A tryptophan, set in a loop two places before an arginine, is the most distinctive residue of this site on an ASCH domain-containing protein from Cohaesibacter. The binder is a helical miniprotein of 63 residues. All structures and binding effects here are inferred by computation, and none has been measured.

Target sequence: MTKLTAATQAFFDAYLDTLSLQQREAMACRHVAADYFCADEVNANLCADLVLRDEKRASCGLAYWVDSGQERMPQVGDLLIVQNWNRNPVALVELIAVDRLPFRAIDADFAAAEGEGDKSYTWWRAVHWDFFAKEFEEIGGAMRDDVEIITERFRRLWPAA

Starting binder: QVFKDIEELRQYYPGSPRLQAILKDFREEYAELDSPEERREFIQEAERILAKHYRRERFGQAQ

Predicted structure:
């Protein structure tokens, strides 16, 4: 999506206004999107707050959606304007790492970086197994330890720390 | 799927309140596009975004 809502564009412009002309020109080349995390009001608002507090610094999804052409492959340098449930901007993040690995290879460091729940691997694995199992119900398969996941790590650019 | 315009997208993605709110923003942006190429590209990207949110509503998403 190339055009942001007025509120989201104003949020992004406030960040751009803190930059030198050279930095602003570099940002003009970046892919930028706006979205909220999760599928319900409570969790979307919680995740946006976790991002704002630098507790949520990662996300992931099934590689299937990229491989089937249904989602764009994320790239280092991509910008995301994290929204709350009402689609108001909360934070701007920049992708700093993108990886593709089997579900079983995701570790406790990544679970802590996702920042959700109690930040433990045990909690992370249980929740994400269930989410991905539900996705496989639609696409005609079953969740397995070797399904491929795309992981993203990011840092918050705005508001400033 | 290939969609010709924003109305085809609206009809294909039946109305949850969330999807209709997203579509409303898309219709406003779409109305400001002047070229057929910009409109086609917009519709393709809008469909990808709507499909993602449609899956999110049906299945819940870890993020």
């Amino acid at each position: 999506m190339t055009k942001l809502t007025a509120a989201t564009q104003a949020f992004f412009d406030a960040y751009l206004d803190t930059l030198s002309l050279q930095q602003r020109e570099a940002m003009a080349c970046r892919h930028v999107a706006a979205d909220y995390f999760c599928a319900d009001e409570v969790n979307a608002n919680l995740c946006a707050d976790l991002v704002l507090r630098d507790e949520k610094r990662a996300s992931c999804g099934l590689a299937y959606w990229v491989d089937s052409g249904q989602e764009r492959m994320p790239q280092v340098g991509d910008l995301l304007i994290v929204q709350n449930w009402n689609r108001n901007p909360v934070a701007l993040v920049e992708l700093i790492a993108v990886d593709r690995l089997p579900f079983r290879a995701i570790d406790a460091d990544f679970a802590a970086a996702e920042g959700e729940g109690d930040k433990s691997y045990t909690w992370w694995r249980a929740v994400h197994w269930d989410f991905f199992a539900k996705e496989f119900e639609e696409i005609g398969g079953a969740m397995r330890d070797d399904v491929e996941i795309i992981t993203e790590r990011f840092r918050r650019l705005w508001p400033a720390a | 799927q290939v969609f010709k315009d924003i109305e085809e997208l609206r009809q294909y993605y039946p109305g949850s309140p969330r999807l209709q709110a997203i579509l409303k923003d898309f219709r406003e942006e779409y109305a400001e596009l002047d070229s057929p190429e910009e409109r086609r590209e917009f519709i393709q990207e809008a469909e990808r975004i709507l499909a993602k949110h449609y899956r999110r509503e049906r299945f819940g998403q870890a993020q």

Each variant is made from the baseline, the best design so far, and compared with it. The first baseline is the starting binder, which cannot be placed reliably on the target.

Predicted binding after R55→A, in the binder's third helix, is weaker. Neither version settles into a dependable position, so contacts cannot explain the difference. R55 stays.

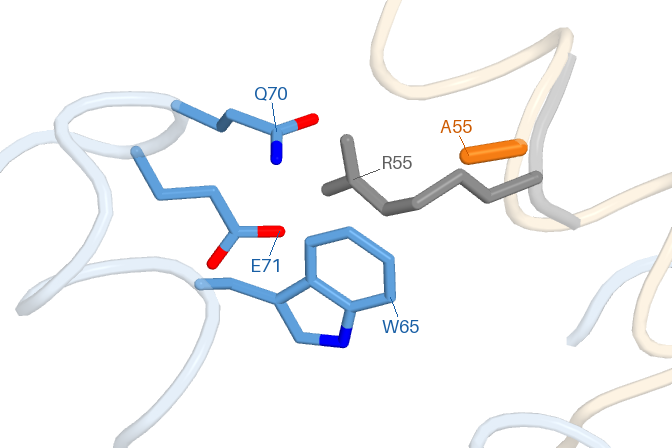
R55→A near target W65, Q70 and E71, with the old side chain gray, the new one orange and target residues blue. These views use one predicted model apiece and draw its polar contacts as dashes; only those that persist from model to model count as bonds in the text.

For E29→I, in the second helix, the computed verdict is a large gain. The binder now has a defined placement, with I29 against target K3 and L4. A branched hydrocarbon probably suits the nonpolar parts of this segment better than a carboxylate that is costly to bury. This becomes the baseline.

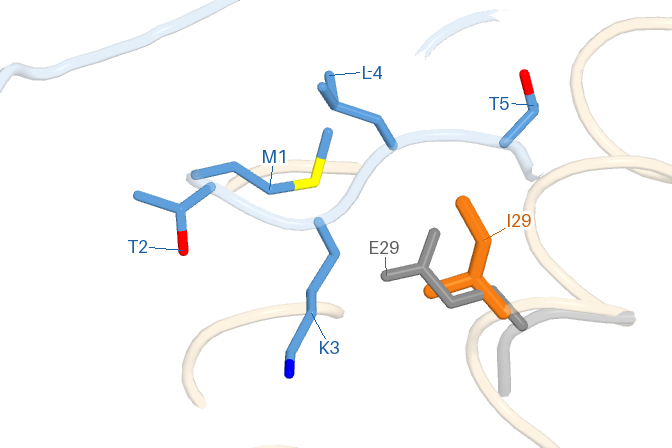
E29→I beside target residues M1 through T5.

According to the structural model, I22→V in the second helix decreases binding. Isoleucine rests against target R87, whereas valine, one carbon shorter, only grazes it. The lost reach is the likely cost, and I22 stays.

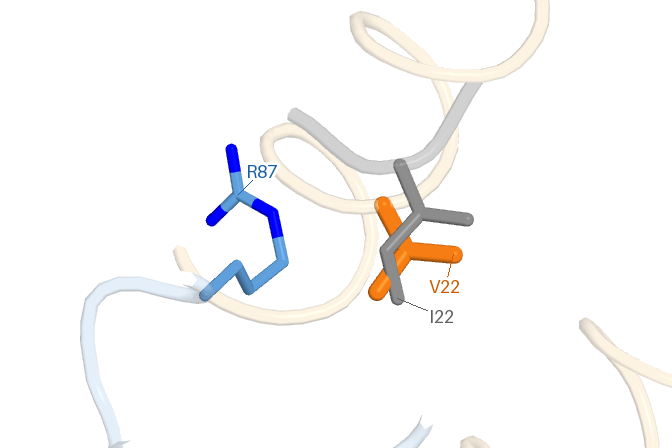
I22→V beside target R87.

With D25→H, on the same helix, predicted affinity worsens sharply. D25 lies against target T5 and forms a salt bridge with target R87, but with histidine the binder has no reliable placement. The negative charge appears to anchor this helix, so D25 is retained.

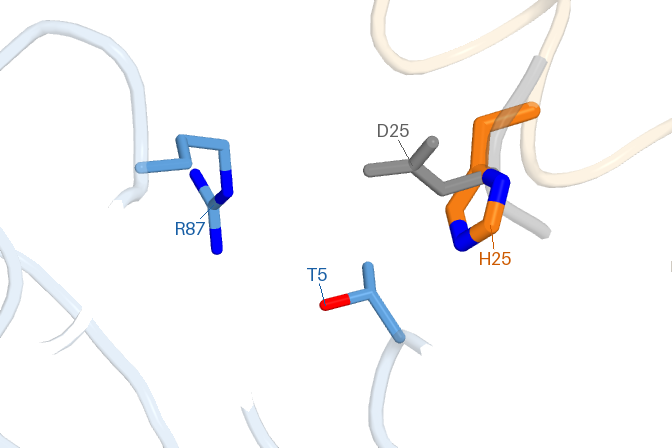
D25→H with target T5 and R87.

Modelled binding under R18→H, also in the second helix, is improved. Arginine hydrogen-bonds to target Y36 and the backbone of target W85, but brings a positive charge close to target R87. Histidine touches and hydrogen-bonds to both aromatic residues, probably without that repulsion. Elsewhere, binder I22, I29 and H53 gain contacts while K52 and R56 lose some. H18 joins the baseline.

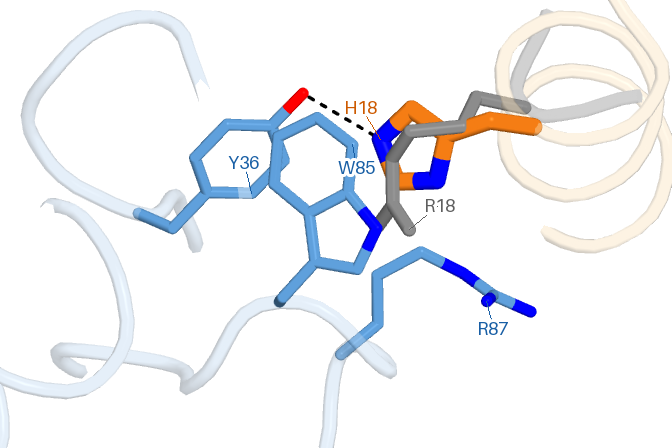
R18→H among target Y36, W85 and R87.

Predicted binding after A21→G, L33→I and F59→L together is weaker. In the second helix, G21 makes a backbone hydrogen bond to target R87. Loop residue 33 moves from target K3 to M1, and in the third helix L59 keeps target F131, K134 and E135 but loses A39. The cost cannot be assigned to one mutation, and none is kept.

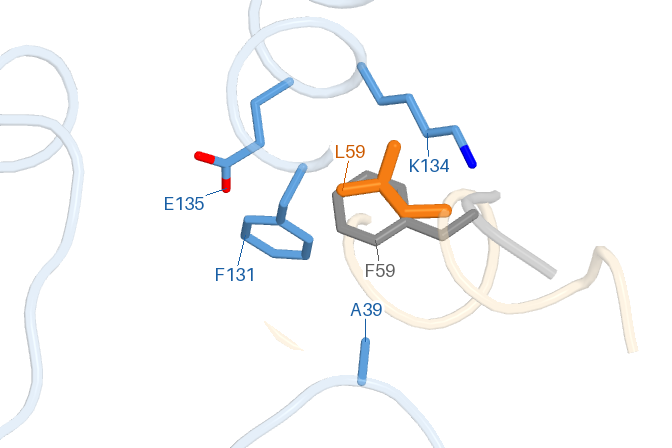
F59→L with target A39, F131, K134 and E135.

For L33→Q, I49→L and R55→Y, the computed verdict is a large loss. The binder shifts, Q33 scarcely reaches target K3, and L49 in the third helix only brushes target M1. R55 had lain against target W65 and E138, hydrogen-bonded to Q70 and formed a salt bridge with E71. Tyrosine keeps only the E138 contact. Losing that network is a plausible cause, though it is not isolated. The baseline stands.

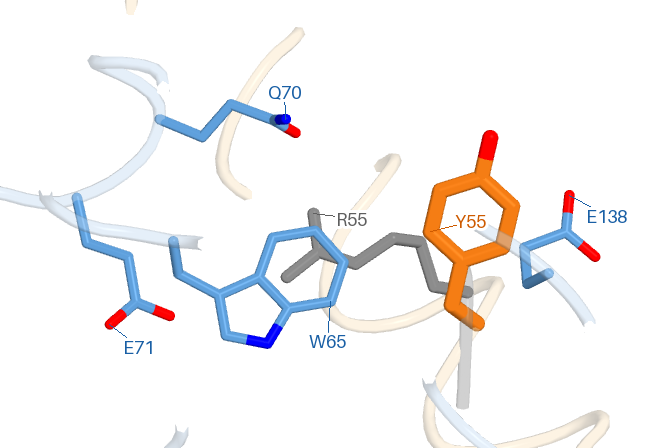
R55→Y with target W65, Q70, E71 and E138.

According to the model, F59→L alone decreases binding. Leucine still meets target K134 and E135 but loses A39 and F131. In this placement, the larger ring seems necessary to span the patch, so F59 stays.

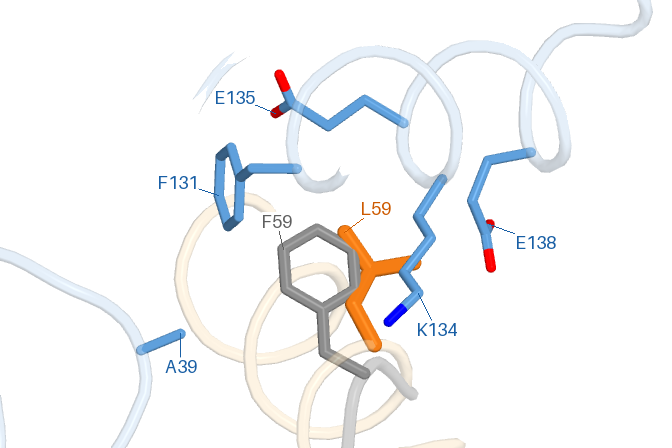
F59→L with target A39, F131, K134, E135 and E138.

With D25→E, I29→V and H53→A, predicted affinity worsens. E25 preserves the salt bridge to target R87, but V29 loses target K3 and L4, keeping only T5. In the third helix, A53 cannot make histidine's hydrogen bonds to target D35 and Y36. The binder shifts, and the two smaller side chains are the likelier culprits. All three mutations are dropped.

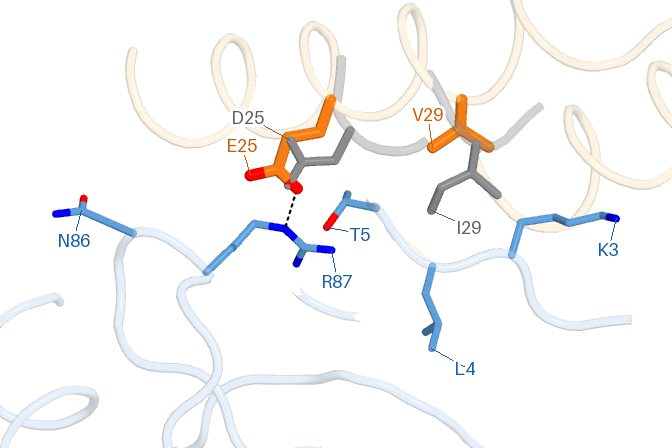
I29→V and D25→E with target K3, L4, T5, N86 and R87.

Modelled binding under R58→D, in the third helix, is severely impaired. R58 forms a salt bridge with target E138, while the aspartate variant cannot be placed with confidence. Attraction has presumably turned into repulsion, and R58 stays.

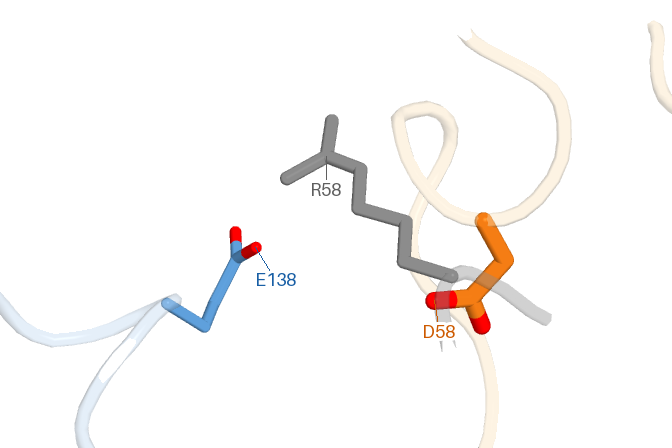
R58→D near target E138, with the variant laid onto the baseline's pose.

Predicted binding after I22→V, R55→S and F59→Y is much weaker. The original residues support three regions of the target: I22 at Y36 and R87, R55 around W65 and E71, and F59 around F131. The variant has no dependable placement. I22→V was unfavorable alone, but each mutation's share here is unknown, and none is kept.

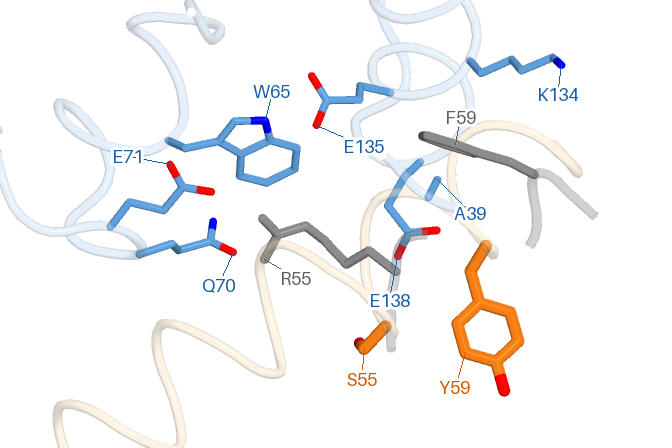
F59→Y and R55→S, laid onto the baseline's pose, with target A39, W65, Q70, E71, K134, E135 and E138.

For L33→I, R48→L and I49→F, the computed verdict is a gain. I33 touches target K3 only lightly, and L48, in the third helix, keeps arginine's contact with target Q70. Where I49 just skimmed target A34 and D35, F49 presses against M1 and D35. The binder shifts, and its F26 and F42 also meet target M1, although R55 loses its salt bridge to target E71. An aromatic cluster around the methionine could explain the gain, but the mutations are tested together. All three enter the baseline.

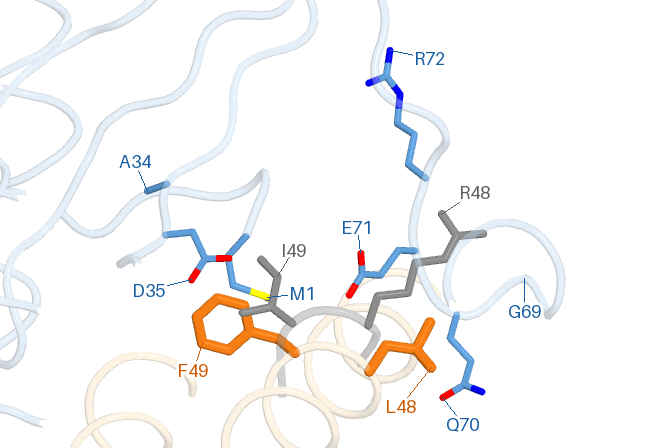
R48→L and I49→F with target M1, A34, D35 and G69 through R72.

According to the model, Y12→K in the first helix leaves binding about the same. Neither side chain makes a lasting contact with the target, which fits the result. Y12 stays.

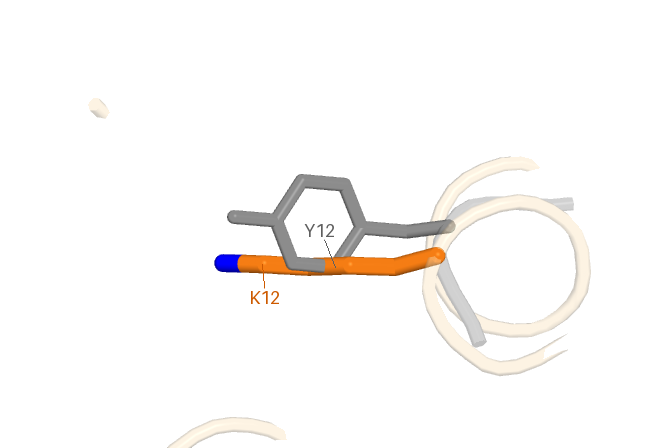
Y12→K, with no target residue close enough to be drawn.

With E45→D, K52→F and A62→K, all in the third helix, predicted affinity worsens sharply. E45 touches target M1 and hydrogen-bonds to both the side chain and backbone of T2, while the shorter aspartate keeps only M1. F52 trades a salt bridge with target D35 for contact with E71, and K62 loses alanine's faint contact with target K134. The missing polar bonds probably matter most, and the variant is set aside.

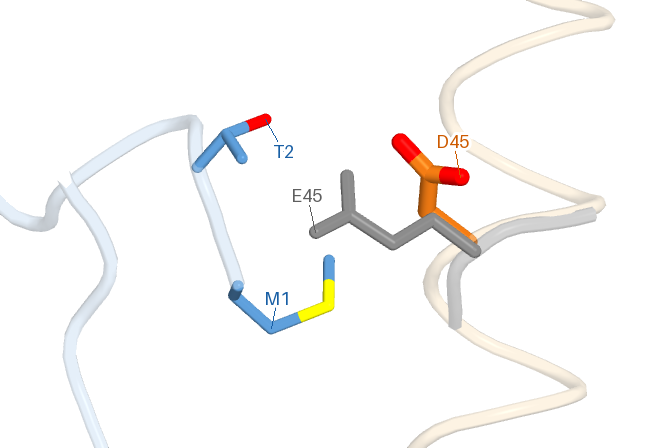
E45→D with target M1 and T2.

Modelled binding under F49→Q is impaired. Glutamine holds neither target M1 nor D35, and binder F26 and F42 lose M1 as well. New salt bridges from binder R55 and R56 do not make up the difference. This single mutation supports the idea that F49 organizes the aromatic cluster, and F49 stays.

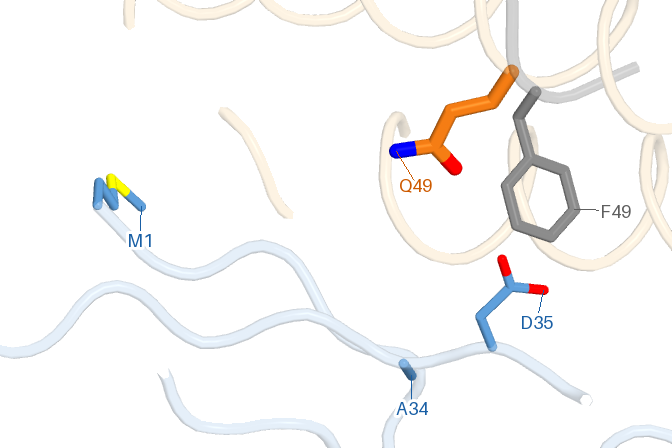
F49→Q with target M1, A34 and D35.

Predicted binding after P14→A, D34→T and F59→L is stronger. Binder positions 14 and 34 lie in loops and make no lasting target contact before or after. L59 touches the same target residues as F59 now does, F131, K134, E135 and E138, but loses a backbone hydrogen bond to K134. Binder R55 regains its salt bridge to target E71. Leucine may cost less than before because F59 no longer reaches target A39 in this baseline, but the contacts do not clearly explain the gain. All three mutations are kept.

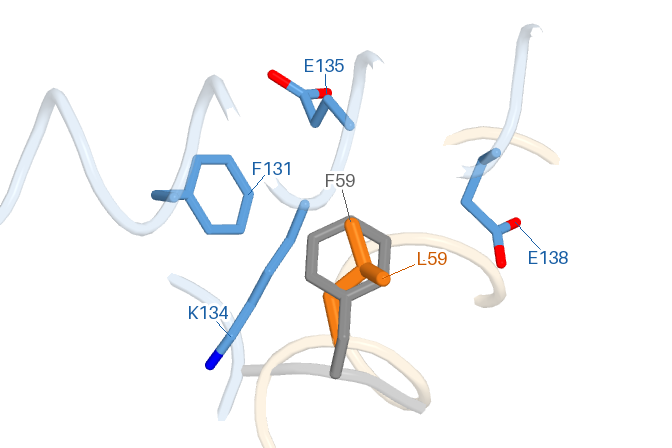
F59→L with target F131, K134, E135 and E138.

This last variant is the best overall, with a confidently modelled interface and far better predicted binding than the start. It carries P14→A, R18→H, E29→I, L33→I, D34→T, R48→L, I49→F and F59→L.

Final binder: QVFKDIEELRQYYAGSPHLQAILKDFREIYAEITSPEERREFIQEAELFLAKHYRRERLGQAQ

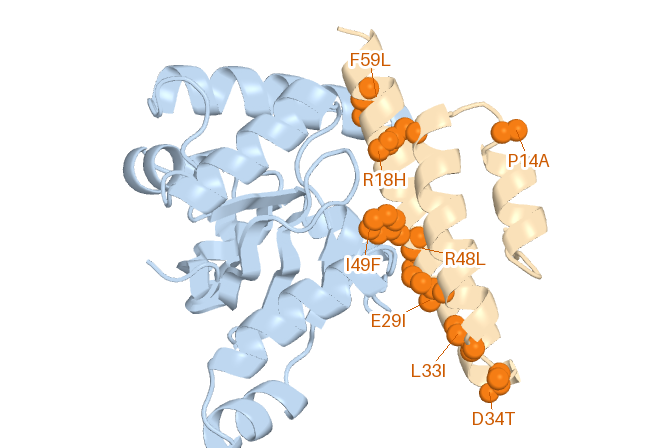
The final complex, with the target pale blue, the binder pale orange and side chains that differ from the start as orange spheres.

For this target, the predictions favor nonpolar cover over its N-terminal segment: isoleucine at binder position 29 against K3, L4 and T5, and phenylalanine at 49, joined by F26 and F42, around M1. At target Y36, W85 and R87, they favor histidine at 18, isoleucine at 22 and an acid at 25.

Along the binder's third helix, the favored designs keep E45 for target T2, K52 and H53 for target D35, and arginines at 55 and 58 for target E71, E135 and E138, though only R58 is tested alone in a defined placement. Position 59 suits a hydrophobic side chain near target F131, with the choice of phenylalanine or leucine apparently depending on the rest of the design. The predictions argue against a positive charge crowding target R87, an acid facing target E138, histidine at binder position 25, valine at 22 and polar residues at 29 or 49.